# An antibody Fv against Protein HipA

The binder, an antibody Fv, covered a mostly helical face of Protein HipA and the loops beside those helices, a surface rich in glutamines and charged side chains. Every structure and binding outcome here was computed, and none was measured.

Target sequence: MNMPNELNTRSERVVEEIRAEMARQQITVDALSEQSGIPISTLRRSVKGHRPFTINELFVITRLLDTTVVKIIQRTEDRLAA

Starting design: VH: QVQLVQSGAEVKKPGESVKVSCKASGYTFTTYLIHWVRQAPGQGLEWMGWINPSDGETQYNEKFKGRVTITADKSTSTAYMELSSLRSEDTAVYYCARSDKNLDYWGQGTTVTVSS VL: DIQMTQSPSSLSASVGDRVTITCKASQNIDKYLAWYQQKPGKAPKLLISSASRLQSGVPSRFSGSGSGTDFTLTISSLQPEDFATYFCQQGYSDQTTFGQGTKVEIK

Folding the sequences together gives this model.
């Protein structure tokens, strides 16, 4: 419970990578909600970083973004190493 | 059946403005971005910008530097593109297109002719 | 701005030929490239997304490959309905851009 800066940074970076991928794919939060079945209010909170994604949500969202959880995490780690 | 139907052809003089409409049907209008793309005679495709009909957010091609305005009317499921200070090189077919990751459905195109 | 350069600008081919069109980006765009087909007098039609993902309803003779800066659209056996102009588009940046187009004509 006492690693807040590193965990917060990684969690925030994962959300940033998902938002960046949404922008590149030109896909809205509304479209992701419709296609994933995740309620729009729930998904908006997760995309803003106010609610963590569950593991199942990450698998569904990344698949809809034509990528994988592994690739998103890889990009997060690569940005932190720079 | 997703459909984008655009307004009819327009003939304009230099310095005037044109506003092209794009009426969407067959899906929830606010779910997907609407892009505008133009094509001058014998030329390639040129992206002009997009709008998110849900909240009105826009992104524009920097080339047009304040000459283009894209709007959307949720109540009529219609997007609009207005191009001001028209020049002869603005003569083109103007397309609207829906974005689901890429431009998956296109309008039929609207020919805008700018001549003196 | 990311420039997209297609090669060739035009080509002539016979029905049954294998046709290859290339698209080169001025910088790394990862996989964020789409291919469109446009027939005379018609709006463009999306063929390929994410460099290699075939759109629903597009014949399997179309394929896309590449990543980074060099991308290829291949038509394995050209059909009469494939005579058209083909465009690539990068979706990597906020300023999306198209290639100049490749016209495929019947020999």
């Amino acid at each position: 419970m006492n690693m807040p800066n590193e965990l917060n940074t990684r969690s925030e970076r994962v959300v940033e990578e998902i938002r960046a991928e949404m922008a590149r794919q030109q896909i809205t939060v509304d479209a992701l909600s419709e296609q994933s079945g995740i309620p729009i209010s729930t998904l908006r909170r997760s995309v803003k970083g106010h609610r963590p994604f569950t593991i199942n949500e990450l698998f569904v969202i990344t698949r809809l973004l034509d990528t994988t959880v592994v690739k998103i995490i890889q990009r997060t780690e690569d940005r932190l190493a720079a | 059946q997703v459909q984008l139907v655009q307004s009819g052809a327009e003939v304009k003089k230099p310095g005037e403005s044109v506003k092209v409409s794009c009426k969407a049907s067959g899906y929830t209008f606010t779910t997907y971005l609407i892009h505008w793309v133009r094509q001058a005679p014998g030329q390639g495709l040129e992206w002009m910008g997009w709008i998110n009909p849900s909240d009105g957010e826009t992104q524009y091609n920097e080339k047009f530097k304040g000459r283009v305005t894209i709007t959307a009317d949720k109540s009529t499921s219609t997007a609009y593109m207005e191009l001001s200070s028209l020049r002869s090189e603005d003569t083109a077919v103007y397309y609207c297109a829906r974005s689901d990751k890429n431009l998956d459905y296109w309008g039929q195109g609207t020919t805008v002719t700018v001549s003196s | 701005d990311i420039q997209m350069t297609q090669s060739p600008s035009s080509l002539s081919a016979s029905v049954g030929d294998r046709v290859t069109i290339t698209c080169k980006a001025s910088q790394n765009i990862d996989k964020y490239l789409a291919w469109y087909q446009q027939k005379p007098g018609k709006a463009p039609k999306l063929l390929i997304s994410s460099a290699s993902r075939l759109q629903s309803g597009v014949p399997s003779r179309f394929s896309g490959s590449g990543s980074g800066t060099d991308f290829t659209l291949t038509i394995s056996s050209l059909q009469p309905e494939d005579f058209a102009t083909y465009f690539c588009q990068q979706g990597y940046s906020d300023q999306t851009t198209f290639g100049q187009g490749t016209k495929v004509e019947i020999k």

Numbering ran sequentially along each chain, without an antibody scheme. Binder residues are marked VH or VL, and unmarked residues belong to the target. Each trial was built on the baseline, the best design up to that point.

## CDR-L3, CDR-H3 and their neighbours

Trial 1 made the swap VL G91T, and predicted affinity stood far above that of the starting design. The CDR-L3 glycine had only grazed R24, whereas threonine hydrogen-bonded to the R24 backbone and packed against Q26. A small polar side chain probably filled unused space. Elsewhere, VH S54 gained a hydrogen bond to R44, and VH H35 lost its bond to Q26. This design became the baseline.

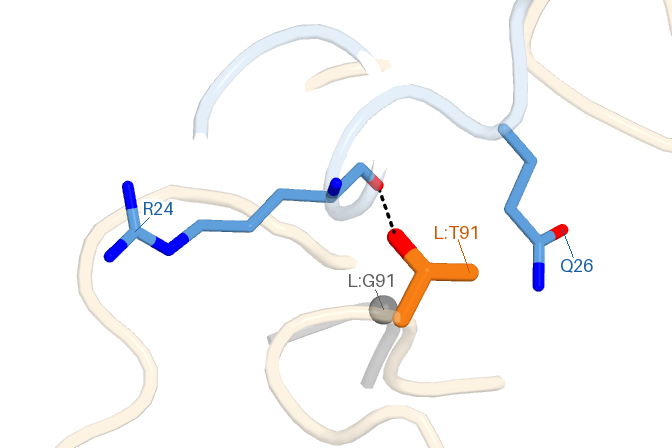
VL G91T beside target R24 and Q26, with the old side chain gray, the new one orange and target residues blue. The close-ups each come from a single predicted structure, whose polar contacts are dashed; only those that persist from model to model count as bonds in the text.

Trial 2 combined VH S99T with VL Y32L, and the modelled complex was much looser than the baseline's. In CDR-H3, threonine touched Q26 but lacked serine's hydrogen bond to its backbone. In CDR-L1, leucine kept tyrosine's packing on R24 but lost E21. VL T91 also let go of R24 and Q26, and VL D30 of R75. Neither swap could be blamed alone, and both were dropped.

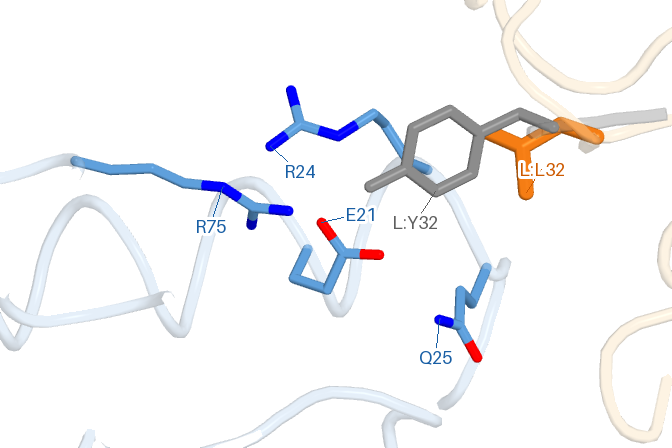
VL Y32L with target E21, R24, Q25 and R75.

In trial 3, the VH K101W variant's predicted affinity sank far below the baseline. The CDR-H3 lysine had formed a salt bridge with D66 and a hydrogen bond to the L64 backbone. Tryptophan gave these up and lay against Q25, I27, L64 and L65. Although VL K31 picked up a salt bridge to D66, nonpolar bulk seemed a poor substitute for the lysine's charged tip.

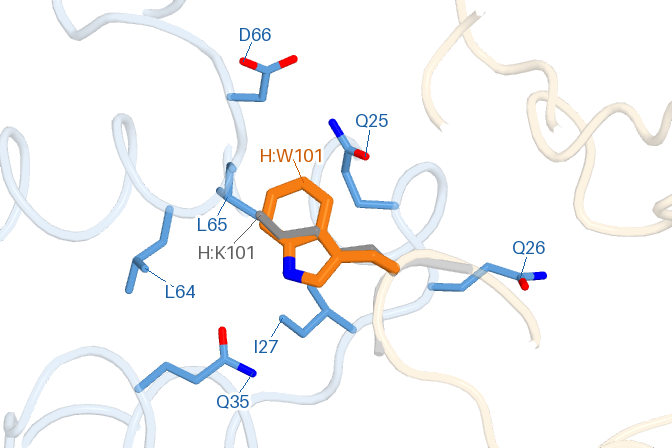
VH K101W among target Q25, Q26, I27, Q35, L64, L65 and D66.

In trial 4, VH S99N was predicted to hinder binding severely. Asparagine kept the hydrogen bond to the Q26 backbone and added packing on Q26, so the contacts did not explain the loss. The site may have had little room for anything larger than serine.

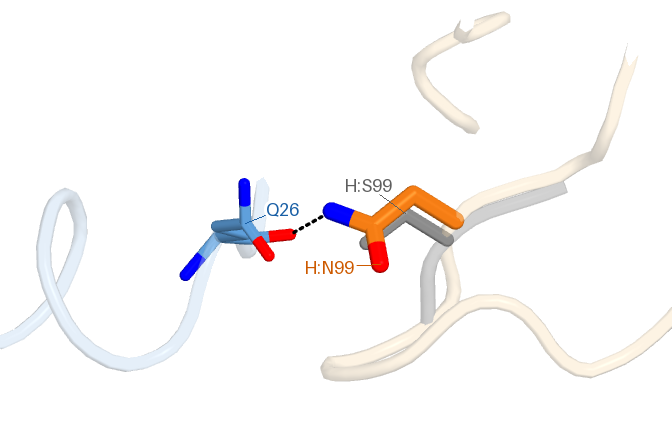
VH S99N next to target Q26.

Trial 5 applied VL S50A, R53F and T91V, yielding a far looser binder in the prediction. No reliable pose emerged, so the new contacts were unknown. The swaps removed a CDR-L2 serine near Q25 and D66, an arginine paired with D66, and the threonine that bonded to the R24 backbone. Losing these polar groups together was a plausible cause.

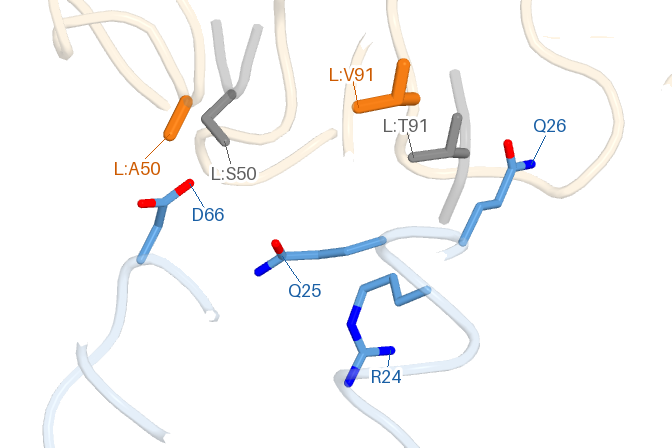
VL T91V and S50A with target R24, Q25, Q26 and D66.

With VL Y32R and S50G in trial 6, binding was expected to decrease sharply. Arginine formed a salt bridge with E21 and touched Q25, but lacked the tyrosine's packing on E21 and R24. Glycine made no lasting contact where serine had made little, and VL T91 lost R24 and Q26. The baseline remained the trial 1 design.

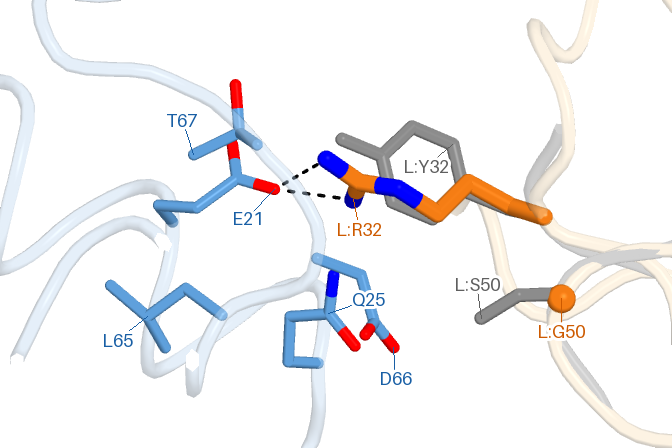
VL Y32R and S50G near target E21, Q25, L65, D66 and T67, with the old binder laid onto the new pose.

## CDR-H1 and nearby loops

Trial 7 introduced VH T31D, L33A and S54L, and predicted affinity stood far below the baseline's. The complex could not be modelled with confidence. Previously, VH T31 had contacted T28 and A31, VH L33 had rested on Q26 and T28, and VH S54 in CDR-H2 had hydrogen-bonded to D30 and R44. An acid near D30 and E34, lost packing or lost hydrogen bonds could each have contributed.

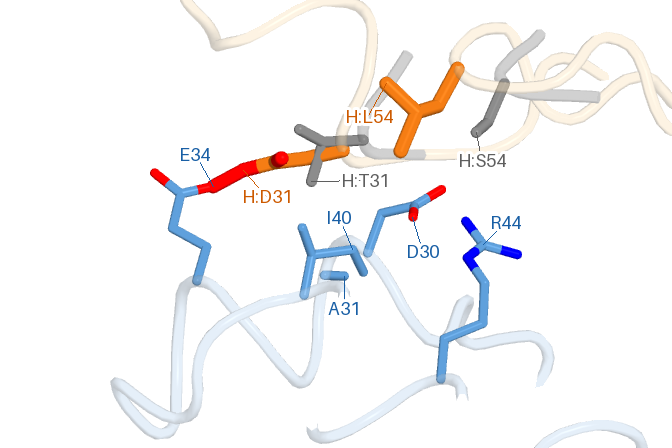
VH T31D and S54L with target D30, A31, E34, I40 and R44.

In trial 8, the complex bearing VH T31V, Y32S and D100N was predicted to be about as tight as the baseline's. Valine kept the backbone hydrogen bond to T28 and packed on D30 as well as A31. Serine lost tyrosine's contacts with A31 and E34, and asparagine only brushed Q35, to which aspartate had bonded. Those contacts were either dispensable or offset. The swaps were not kept.

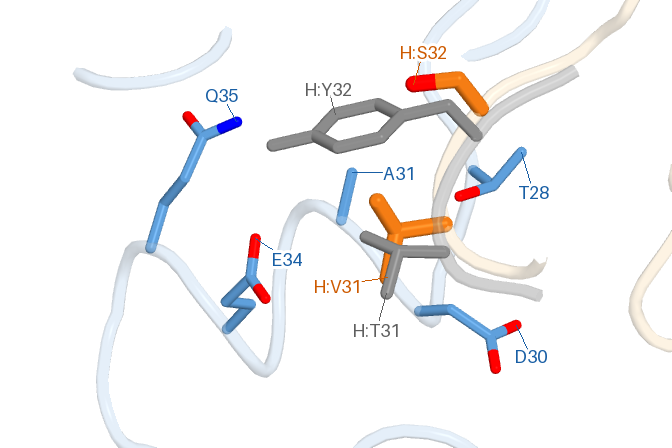
VH T31V and Y32S beside target T28, D30, A31, E34 and Q35.

Trial 9 paired VH L33I with VL K31L, and the variant's computed affinity fell below the baseline. Isoleucine kept leucine's packing on T28 but not on Q26. The new CDR-L1 leucine could not replace lysine's hydrogen bond to the D66 backbone and merely skimmed K71. VH H35 engaged Q26 while VL T91 lost it. Either swap could have been responsible.

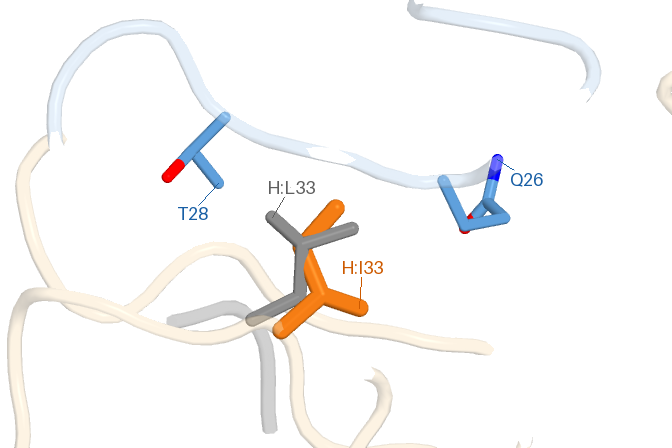
VH L33I with target Q26 and T28.

In trial 10, VH T30Q was predicted to be binding-neutral and was set aside. Glutamine, like threonine, scarcely reached D30. The hydrogen bond from VH S54 to R44 disappeared without evident cost.

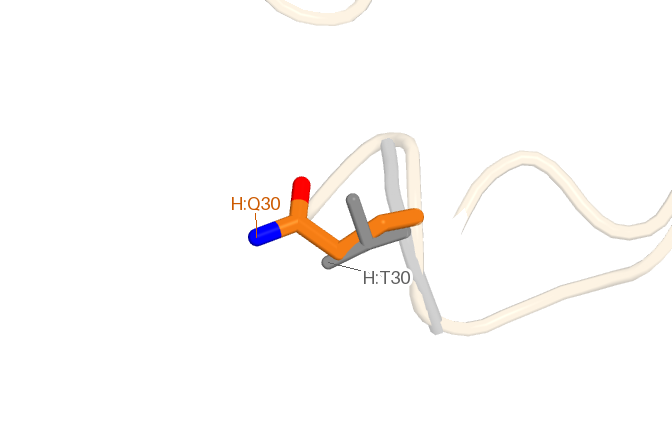
VH T30Q, with no target residue close enough to be drawn.

Trial 11 applied VH T28K, T30S and Y32R, yielding a binder modelled as equivalent to the baseline. Arginine kept the packing on A31 and turned tyrosine's hydrogen bond with E34 into a salt bridge. Lysine and serine, like the threonines they replaced, made little or no contact, and VH T31 lost its packing on A31. With no net gain, none was retained.

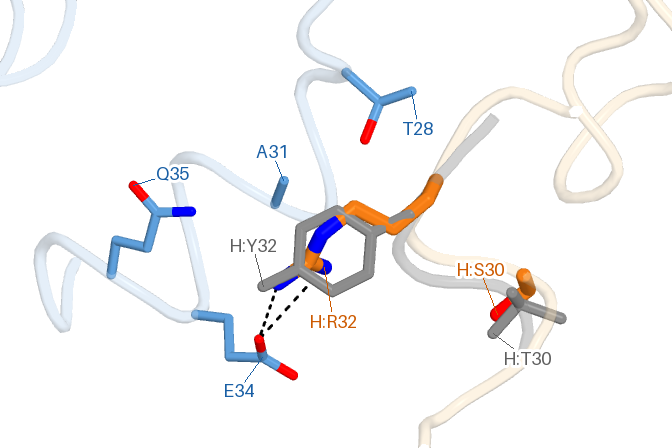
VH Y32R and T30S near target T28, A31, E34 and Q35.

With VH T31N in trial 12, binding was expected to stay level with the baseline. Asparagine kept the backbone bond to T28, packed on D30, and added a backbone hydrogen bond with A31 and a hydrogen bond to E34. These may have done little more than replace bonds to water. The baseline was unchanged.

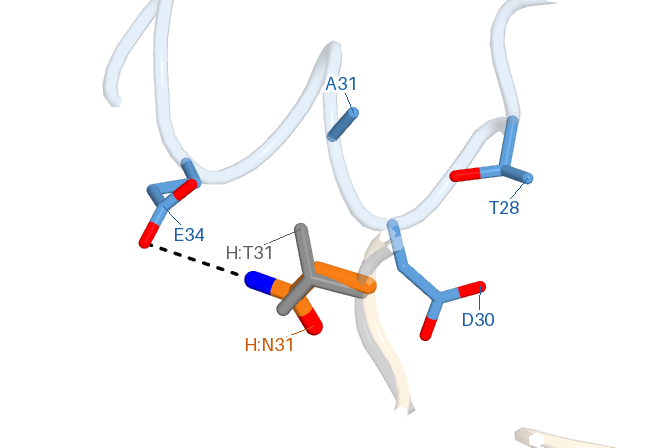
VH T31N with target T28, D30, A31 and E34.

## Contacts across VH and VL

Trial 13 tested VL Y32R alone, and predicted affinity stood far below the baseline's. No trustworthy pose was found, but the result showed that this swap was damaging without the VL S50G of trial 6. Tyrosine's flat ring on E21 and R24, with its hydrogen bond to E21, probably offered a fit that neither arginine nor leucine could match.

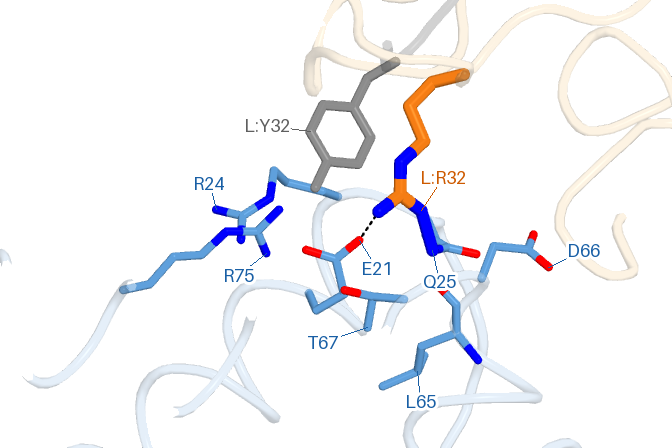
VL Y32R with target E21, R24, Q25, L65, D66, T67 and R75.

Trial 14 combined VH T30K, VH T31N and VL Y92D, and the modelled complex was tighter than the baseline's. Lysine formed a salt bridge with D30, which threonine had hardly reached. In CDR-L3, aspartate replaced tyrosine's packing on R24 with a salt bridge. Asparagine repeated its trial 12 contacts, while VH T28 and VH Y32 gained hydrogen bonds to E34 and Q35, respectively. Since VH T31N alone had been neutral, the new charge pairs were the likelier cause, though neither was isolated. All three swaps entered the baseline.

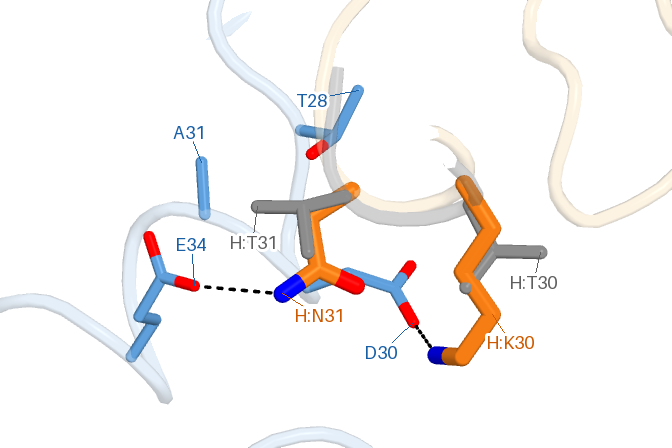
VH T31N and T30K beside target T28, D30, A31 and E34.

In trial 15, the variant with VH D100N and N102G rose above that baseline in predicted affinity. The new asparagine kept aspartate's hydrogen bond to Q35, glycine replaced a residue that had only grazed Q25 and Q26, and VH K101 gained packing on D66. Such small contact changes explained little, although shedding a negative charge or easing the CDR-H3 backbone may have helped. Both swaps were carried forward.

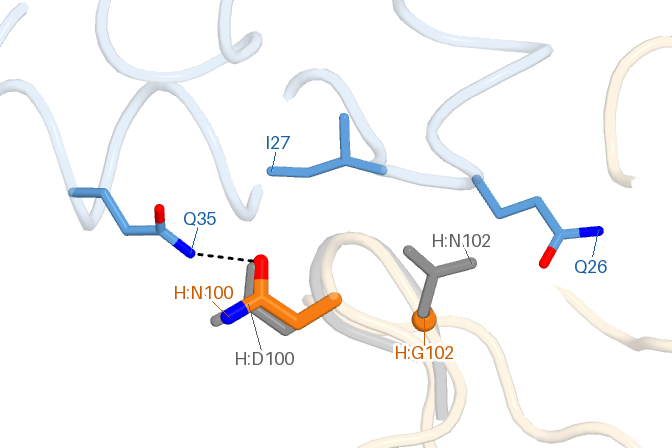
VH D100N and N102G with target Q26, I27 and Q35.

In trial 16, VH Y32H, VH N52H and VL T96K together were predicted to hinder binding. VH H32 lost tyrosine's packing on A31 and E34 and its hydrogen bonds to E34 and Q35. From previously marginal positions, VH H52 engaged T28 and D30, and VL K96 packed on Q26. These gains apparently did not cover the losses, which included bonds from VH T28 to E34, VH N31 to A31 and VL S50 to D66.

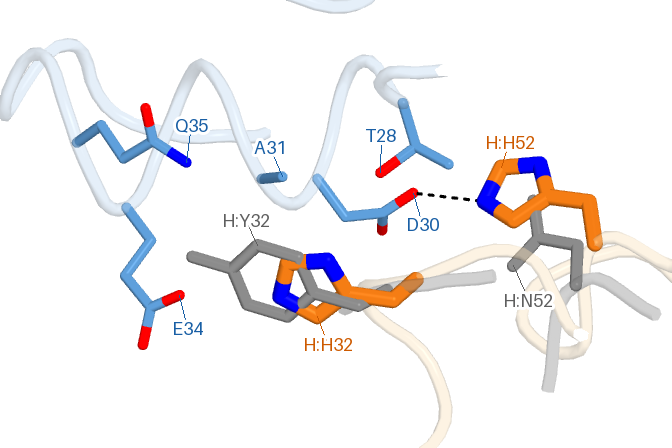
VH Y32H and N52H near target T28, D30, A31, E34 and Q35.

Trial 17 applied VH K101F, VL D30E and VL T91K, yielding a binder computed to be looser than the baseline. Phenylalanine, like tryptophan earlier, traded lysine's bonds to L64 and D66 for packing. VL E30 preserved the salt bridge with R75, but VL K91 kept only the Q26 contact and lost the R24 backbone. VL R53 also lost its salt bridge with D66. The missing polar contacts were the probable cause, and the swaps were dropped.

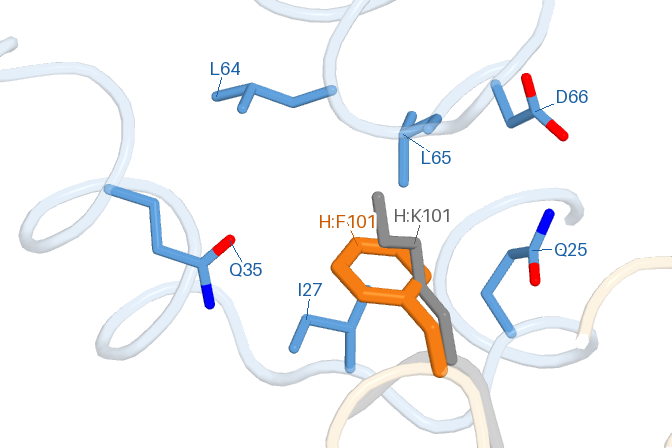
VH K101F among target Q25, I27, Q35, L64, L65 and D66.

## The interface as a whole

The best design came from trial 15 and carried VH T30K, T31N, D100N and N102G with VL G91T and Y92D. It had a confidently modelled interface and was predicted to bind far better than the start.

Final design: VH: QVQLVQSGAEVKKPGESVKVSCKASGYTFKNYLIHWVRQAPGQGLEWMGWINPSDGETQYNEKFKGRVTITADKSTSTAYMELSSLRSEDTAVYYCARSNKGLDYWGQGTTVTVSS VL: DIQMTQSPSSLSASVGDRVTITCKASQNIDKYLAWYQQKPGKAPKLLISSASRLQSGVPSRFSGSGSGTDFTLTISSLQPEDFATYFCQQTDSDQTTFGQGTKVEIK

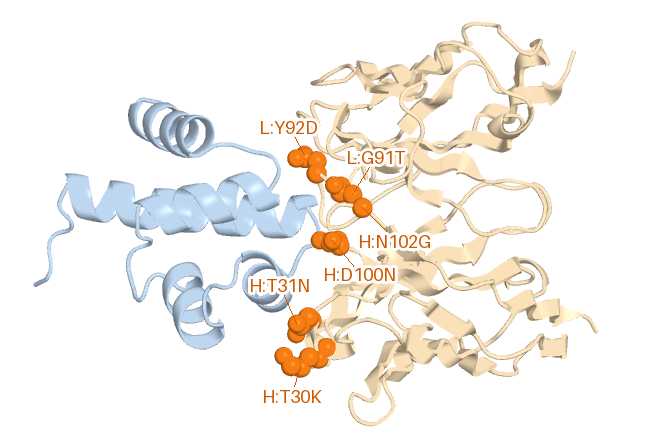
The whole final complex, with the target pale blue, the binder pale orange and side chains that differ from the start as orange spheres.

The predictions favored a close, polar fit along target R24 to Q26, with threonine at VL 91 and serine at VH 99 bonding to the backbone, and tyrosine at VL 32 lying on E21 and R24. They also favored lysine at VH 101, reaching D66 and the L64 backbone. Leucine at VH 33, lysine at VL 31 and arginine at VL 53 looked worth keeping, though none was tested alone.

Around that core, the preferred combinations placed lysine at VH 30 opposite D30, aspartate at VL 92 opposite R24, and asparagine and glycine at VH 100 and 102. CDR-H1 positions 28 and 30 to 32 tolerated several side chains. The predictions argued against aromatics at VH 101, larger residues at VH 99, arginine at VL 32, and stripping polar groups from the VL residues facing R24 and D66.